# Nanobody substitutions against acylphosphatase

Target, acylphosphatase from Planctomycetia: MNMSEKIRVKAIYNGTVQGVGFRATTAMLAENAGVTGTVRNLPDGSVELVAEGWPGDVDAYLDRIAEQLRHRIDTVDLRRGPATDEFDRFRIAY

Starting nanobody, numbered sequentially along the chain: EVQLVESGGGLVQPGGSLRLSCTTSTSISNLNIMGWYRQAPGKQRELVASITRGGSIKYADSMKGRFTISRDNARNTVFLEMNNLTTEDTAVYYCNAWRRPSPNYYRNYWGQGTQVTVSS

Backbone model:
């Protein structure tokens, strides 16, 4: 069992999440959080976040997002899996 | 599905006090964060106070020292005690719960709100 491997989370945030600084806030919170990945608006009005890192770092990052933005979020769908290591930093994607 | 019912709002004079209650339809131990937000006319909804399942509490800076959040797990109720109220505290106060019903899903629940009016 490999308890120390990096993980990947894909989160779909539904709510009043576009046009409100959501992506900018998530990118700011990623600084020095030990995560890589992307955040982007989806055509259906949701926001997609992909974050990779050590499990504790990713979970802390997701908690900080909730602390700052949960008043705008109705639901979040999460998918968790092993990291792909495809990202060299955290970026806003379009 | 979680239902949240607020009570305790009303009209109060400046300097007065109110206690808001929020009763949930589920055990509080099933809710990851509970708290209070408020919304004044023409403003965005803002955090007032929150409490996590583990007991960690957060207050917005302007409410520190005047407001106290607490809970009674046996009664499935969260309270907000508000002291030294001013007209700037006039708003609709909403109970809020953030719940993780499964490892891959979070949901945010809101009450209908209770009006607090601070006026001489």
């Amino acid at each position: 069992m490999n308890m120390s491997e990096k993980i990947r989370v894909k989160a779909i945030y539904n709510g009043t999440v576009q046009g409100v600084g959501f992506r900018a806030t998530t990118a700011m919170l990623a600084e020095n959080a030990g995560v890589t990945g992307t955040v982007r608006n989806l055509p259906d009005g949701s926001v997609e976040l992909v974050a990779e890192g050590w499990p504790g770092d990713v979970d802390a990052y997701l908690d900080r997002i909730a602390e700052q933005l949960r008043h705008r979020i109705d639901t979040v769908d999460l998918r968790r899996g092993p990291a792909t290591d495809e990202f060299d930093r955290f970026r806003i994607a379009y | 599905e979680v239902q949240l019912v607020e009570s305790g709002g009303g009209l109060v004079q400046p300097g007065g006090s109110l206690r808001l209650s929020c009763t949930t339809s589920t055990s509080i131990s099933n809710l990851n964060i509970m708290g209070w937000y408020r919304q004044a006319p023409g403003k965005q909804r803002e955090l007032v106070a929150s409490i996590t399942r583990g007991g960690s509490i957060k207050y917005a800076d302007s409410m520190k020292g005047r407001f106290t959040i607490s809970r009674d797990n046996a009664r499935n109720t969260v309270f907000l005690e508000m002291n030294n109220l001013t007209t700037e505290d006039t708003a609709v106060y909403y109970c809020n719960a953030w719940r993780r019903p499964s490892p891959n899903y979070y949901r945010n629940y809101w009450g209908q709100g209770t009006q607090v009016t601070v006026s001489s």

All structures and outcomes here are computed predictions of the binding interface, not measurements.

## Arg100→Gln

The nanobody's Arg100, in the CDR3 loop, sits near target Arg80. With glutamine there, which way does predicted binding move?

Prediction: Upward. Gln100 only grazes Arg80, so the gain probably comes from removing repulsion between positive charges. This mutant becomes the parent sequence.

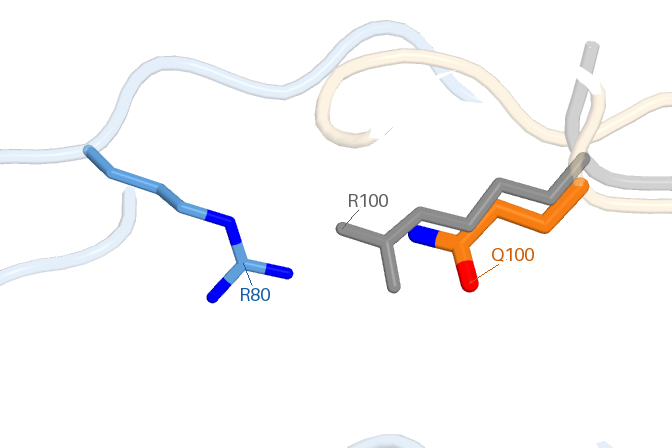
Arg100→Gln beside target Arg80, with the old side chain gray, the new one orange and target residues blue. Throughout, dashed lines are the polar contacts of just the one model drawn; the description keeps to bonds found in a majority of the models.

## Ile33→Tyr, Tyr105→Met, Tyr106→Asn

Ile33, in CDR1, rests against target Arg70. In CDR3, Tyr105 contacts target Thr75 and Asp77, while Tyr106 lies against Val76 and Leu78. Do these substitutions make a stronger predicted partner?

Prediction: No, a far weaker one. No reliable complex emerges. Lost aromatic packing may contribute, but the substitutions cannot be separated.

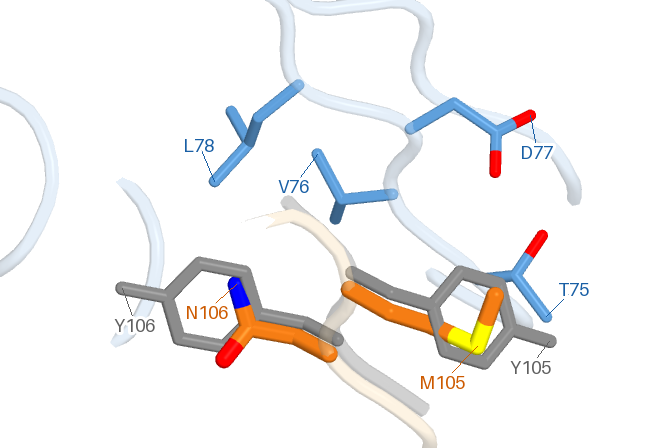
Tyr106→Asn and Tyr105→Met with target Thr75, Val76, Asp77 and Leu78.

## Ile33→Tyr, Lys58→His, Tyr106→Phe

Ile33 meets target Arg70, CDR2's Lys58 brushes Glu67, and Tyr106 pairs backbones with Val76. Is affinity expected to rise or fall?

Prediction: It falls. Phe106 keeps tyrosine's contacts, but Tyr33 hardly reaches Arg70, His58 makes no lasting contact, and the nanobody's Asn96 loses its hydrogen bond to Arg70. Disruption around that arginine is a plausible cause.

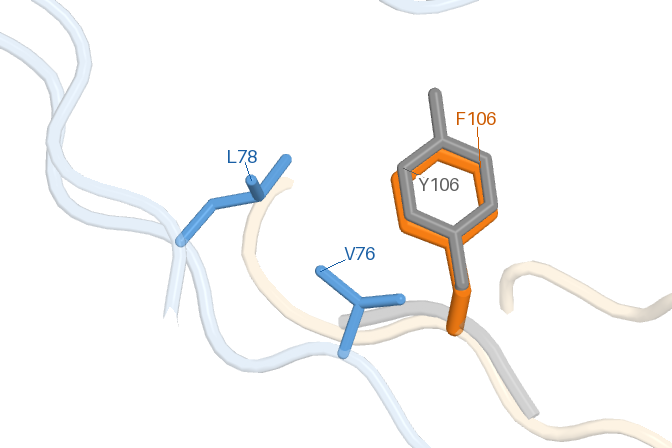
Tyr106→Phe with target Val76 and Leu78.

## Leu31→Ile, Lys58→Arg, Trp98→Tyr

CDR1's Leu31 has no stable target contact, Lys58 skims Glu67, and CDR3's Trp98 covers target Ala66, Arg70, Ile73 and Val76. Weaker or stronger in the model?

Prediction: Stronger. Arg58 hydrogen-bonds to Glu67's backbone, Tyr98 retains Ala66 and Arg70, and Ile31 stays uninvolved. The nanobody's Ile33 now also reaches Ala66 and Glu67, suggesting a closer fit against the target helix. All three substitutions join the parent sequence.

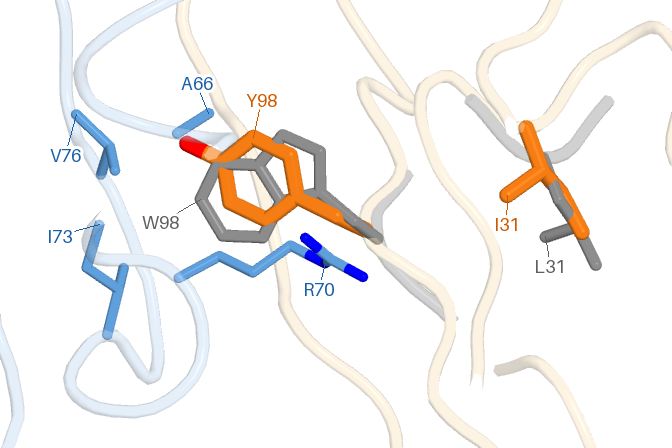
Trp98→Tyr and Leu31→Ile, with target Ala66, Arg70, Ile73 and Val76.

## Ile33→Asp, Arg107→Phe

Ile33 nestles against target Ala66, Glu67 and Arg70, while CDR3's Arg107 grazes Asp74 and Thr75. What is the predicted consequence?

Prediction: Greatly reduced binding. The model finds no dependable arrangement. Adding negative charge near Glu67 and removing positive charge near Asp74 could both hurt.

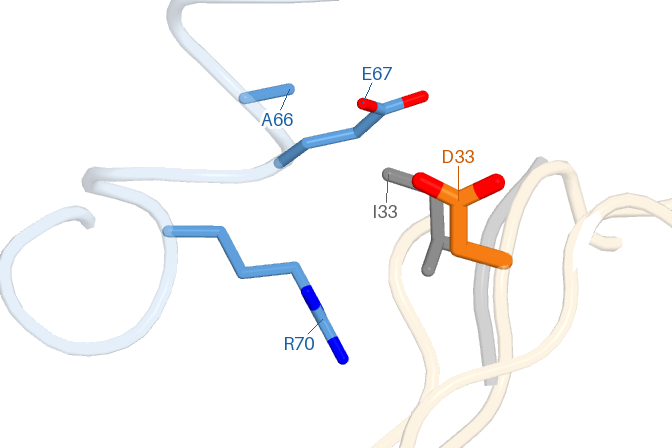
Ile33→Asp, overlaid on the parent's pose, with target Ala66, Glu67 and Arg70.

## Ser50→Trp

Ser50, in CDR2, just reaches target Arg70. If it becomes tryptophan, where does computed binding go?

Prediction: Sharply downward. Trp50 does contact Glu67, but its large ring probably crowds a space suited to a small residue.

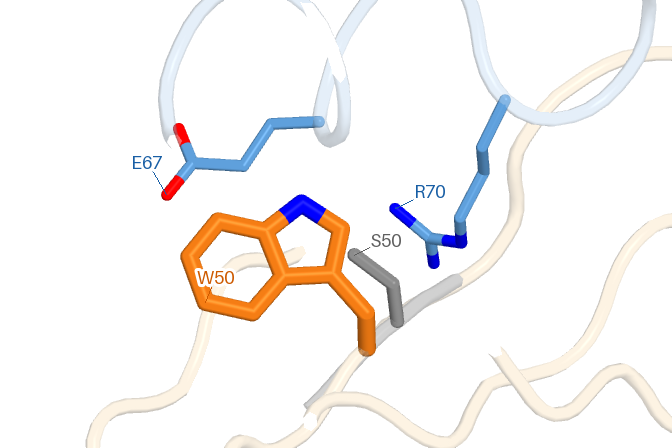
Ser50→Trp with target Glu67 and Arg70.

## Arg107→Thr

Arg107 lightly touches target Asp74 and Thr75. Does threonine give a stronger predicted partner?

Prediction: No, a weaker one. Thr107 gains a hydrogen bond to Asp74's backbone, which may not repay the loss of positive charge beside that acidic residue.

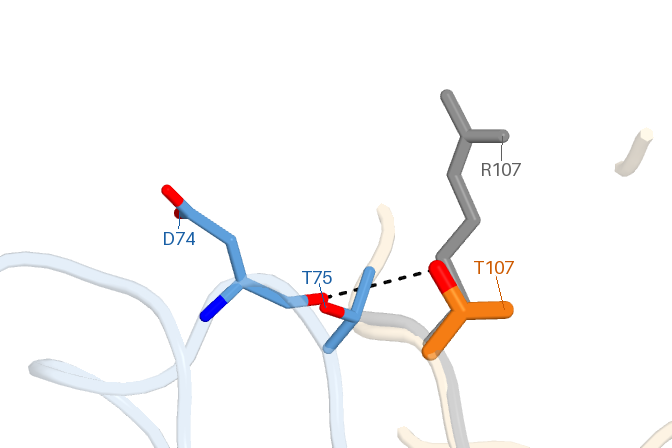
Arg107→Thr with target Asp74 and Thr75.

## Ile33→Thr, Asn96→Asp

Ile33 spans target Ala66, Glu67 and Arg70, and CDR3's Asn96 hydrogen-bonds to Arg70. Does this mutant gain or lose modelled affinity?

Prediction: It loses affinity. Asp96 forms a salt bridge with Arg70, but Thr33 retains only Arg70. The nanobody's Asn108 also loses its bond to Ile73's backbone and its packing with Asp74. These losses seem to outweigh the charge pair.

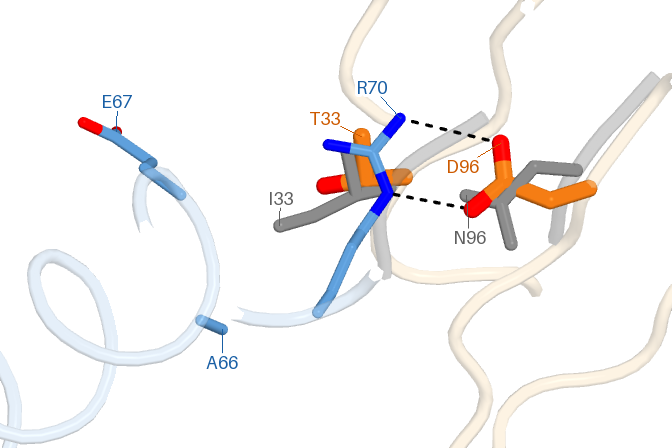
Ile33→Thr and Asn96→Asp with target Ala66, Glu67 and Arg70.

## Ile33→Val, Tyr105→Lys

Ile33 leans on the target helix, and Tyr105 lies over strand residues Thr75 and Asp77. Is the mutant predicted to be weaker or stronger?

Prediction: Much weaker. Lys105 makes a salt bridge with Asp77, but the shorter Val33 misses Ala66 and Glu67, and the nanobody's Asn104 stops packing against Leu78. Again, a charge pair apparently cannot replace a close fit.

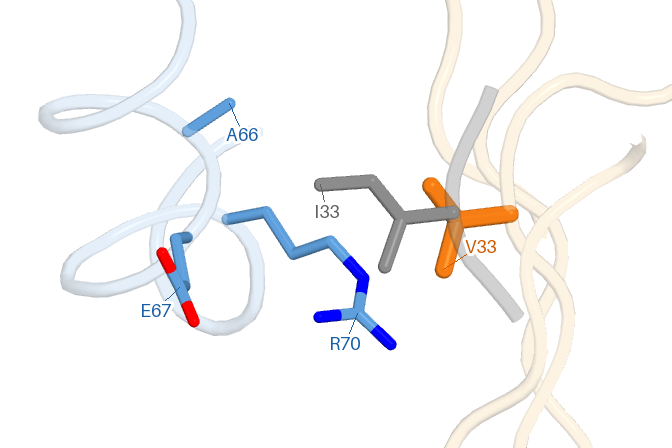
Ile33→Val with target Ala66, Glu67 and Arg70.

## Asn108→Ala

Asn108, in CDR3, hydrogen-bonds to the backbones of target Arg70 and Ile73, and both rests against and pairs backbones with Asp74. What does alanine do to predicted binding?

Prediction: It reduces binding. Only the backbone pairing survives. Asparagine's amide, which alanine lacks, probably anchors the loop where the target's helix gives way to its strand.

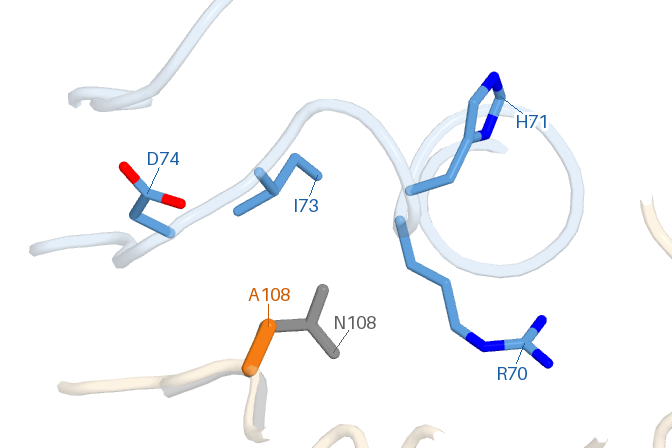
Asn108→Ala with target Arg70, His71, Ile73 and Asp74.

## Ile33→Gly, Tyr98→Ile, Asn104→Asp

Ile33 and Tyr98 both contact target Ala66 and Arg70, while CDR3's Asn104 pairs backbones with Leu78. Which way is binding expected to move?

Prediction: Far downward. No trustworthy complex forms, perhaps because so much helix-facing surface disappears. Asp104's own effect is unknown.

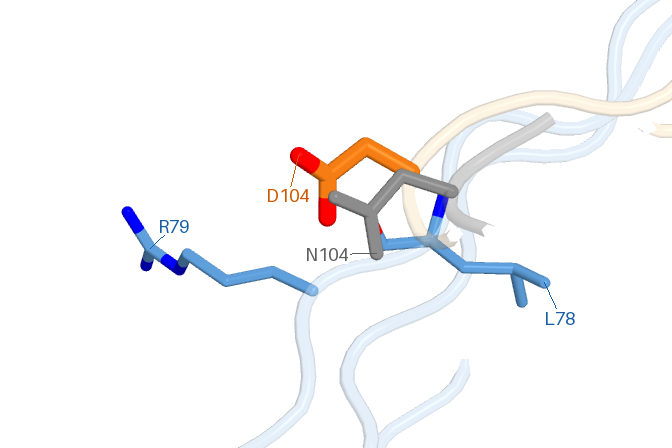
Asn104→Asp with target Leu78 and Arg79.

## Ser50→Asn, Arg107→Tyr

Ser50 brushes target Arg70, and Arg107 skims Asp74 and Thr75. Is this mutant a stronger partner in the model?

Prediction: No, a much weaker one. Its placement is uncertain. Crowding at 50 or lost charge at 107 would each fit the earlier single substitutions.

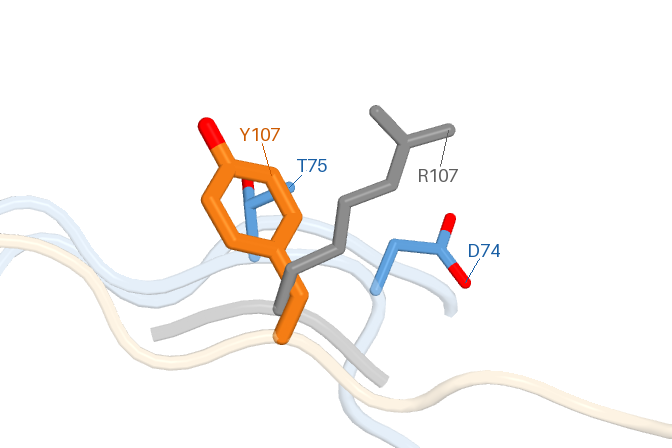
Arg107→Tyr, overlaid on the parent's pose, with target Asp74 and Thr75.

## Tyr98→Phe

Tyr98 presses against target Ala66 and Arg70. Without its hydroxyl, is predicted affinity gained or lost?

Prediction: Lost, by a wide margin. Phe98 keeps both contacts and the nanobody's Arg58 gains a salt bridge with Glu67, but Ile33 loses Ala66 and Glu67. The hydroxyl may help seat the nanobody, though these contacts do not explain so large a drop.

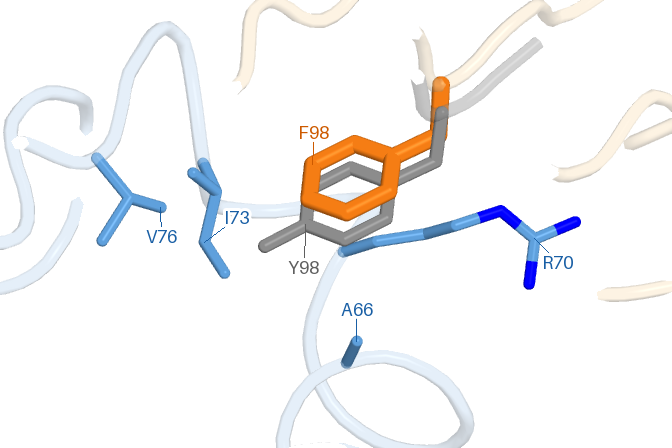
Tyr98→Phe with target Ala66, Arg70, Ile73 and Val76.

## Tyr106→Trp

Tyr106 pairs backbones with target Val76 and lies against Val76 and Leu78. Weaker or stronger predicted binding with tryptophan?

Prediction: Far weaker. The model cannot place the nanobody reliably. The larger ring may prevent the backbones from approaching closely enough to pair.

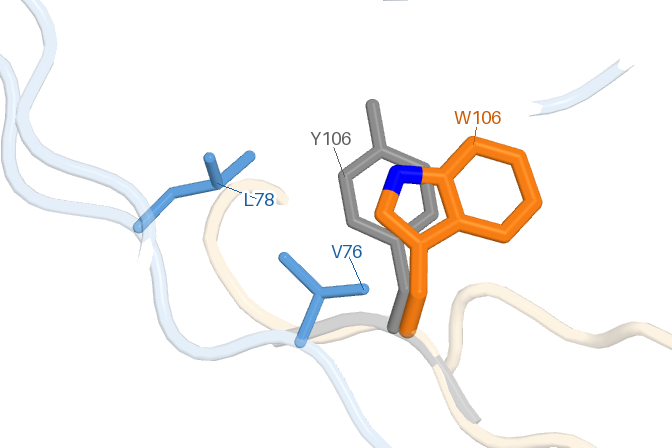
Tyr106→Trp with target Val76 and Leu78.

## Thr52→Glu, Tyr98→Val, Tyr105→Leu

CDR2's Thr52 grazes target Glu67, Tyr98 covers Ala66 and Arg70, and Tyr105 contacts Thr75 and Asp77. What is the computed consequence?

Prediction: Severely reduced binding. No convincing complex appears. Repulsion between Glu52 and Glu67 and the missing aromatic rings are all candidate causes.

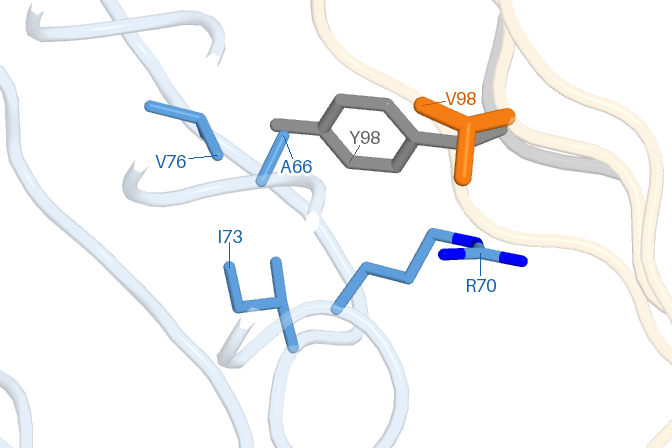
Tyr98→Val, overlaid on the parent's pose, with target Ala66, Arg70, Ile73 and Val76.

## Arg58→Tyr

Arg58 hydrogen-bonds to the backbone of target Glu67. With tyrosine instead, where does predicted binding head?

Prediction: Steeply downward. Tyr58 finds no lasting contact. Arginine's reach and positive charge probably suit this acidic spot on the helix.

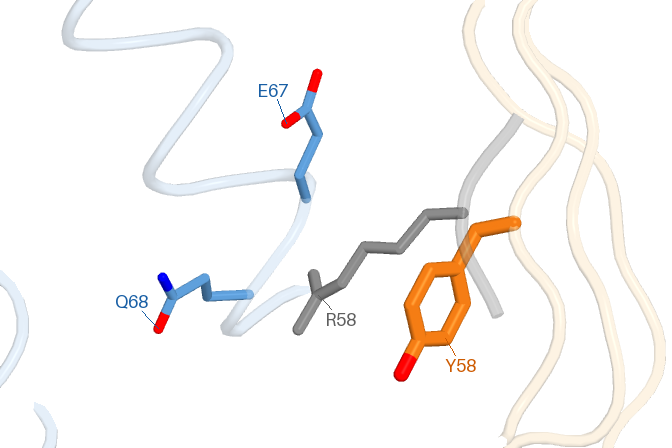
Arg58→Tyr with target Glu67 and Gln68.

## Thr52→Tyr, Asn96→His

Thr52 sits at the edge of target Glu67, and Asn96 hydrogen-bonds to Arg70. Do rings here make a stronger predicted partner?

Prediction: No, a far weaker one. The binding arrangement is unresolved. Either ring could be too bulky, and histidine may disrupt the bond to Arg70.

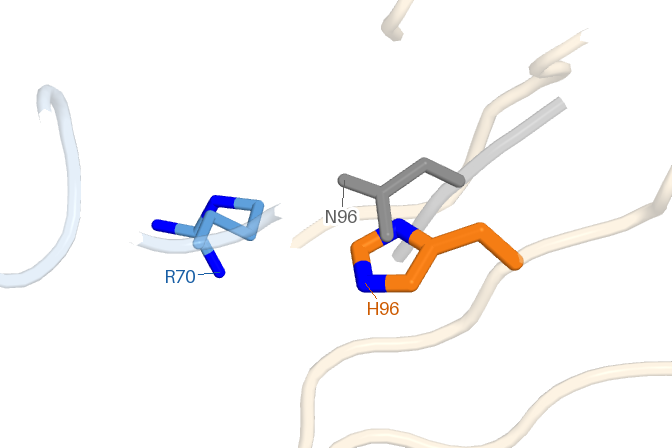
Asn96→His with target Arg70.

## Thr52→Asn, Arg107→Lys

Thr52 has marginal contact with target Glu67, as Arg107 does with Asp74 and Thr75. Does modelled affinity rise or fall?

Prediction: It rises. Asn52 still only brushes Glu67, while Lys107 settles against Thr75. Closer packing with the charge preserved may explain the gain, though neither substitution is tested alone. Both are kept.

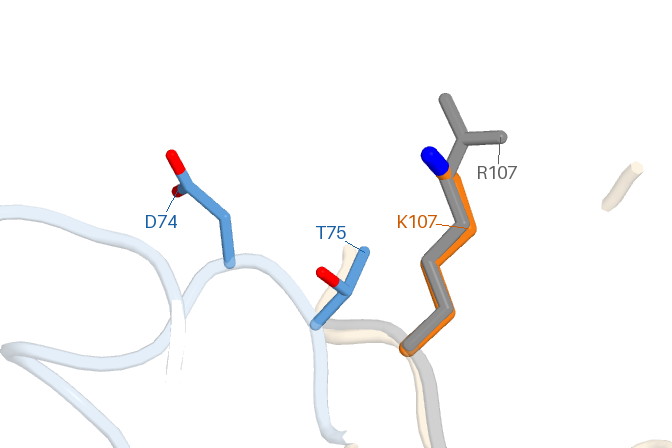
Arg107→Lys with target Asp74 and Thr75.

## What the target wants

The best design carries Leu31→Ile, Thr52→Asn, Lys58→Arg, Trp98→Tyr, Arg100→Gln and Arg107→Lys. Its interface is confidently modelled, and its predicted binding is far better than the starting nanobody's.

Final sequence: EVQLVESGGGLVQPGGSLRLSCTTSTSISNINIMGWYRQAPGKQRELVASINRGGSIRYADSMKGRFTISRDNARNTVFLEMNNLTTEDTAVYYCNAYRQPSPNYYKNYWGQGTQVTVSS

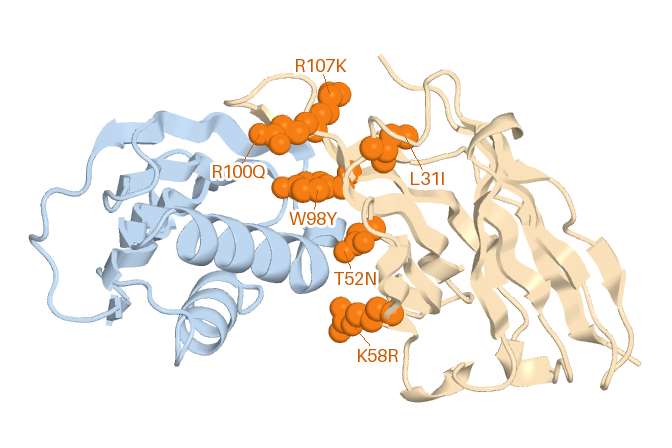
The final complex, with the target pale blue, the nanobody pale orange and side chains that differ from the start as orange spheres.

At the target helix, the predictions favor hydrophobic Ile33 and hydroxyl-bearing Tyr98 against Ala66 and Arg70, Asn96 bonding to Arg70, and long, positive Arg58 reaching Glu67. Framework residues Tyr37 and Trp110, never varied, rest against target His71.

Along the target strand, they favor backbone pairing from nanobody positions 104, 106 and 108 to Leu78, Val76 and Asp74. Tyrosines at 105 and 106 supply packing, and Asn108's amide adds hydrogen bonds. Position 107 appears to prefer a positive side chain, and position 100 a neutral one.

The predictions argue against tryptophan at 50 or 106, phenylalanine at 98, and trading close packing for a salt bridge. Every mutant replacing Ile33 also fares worse, though each carries other substitutions too.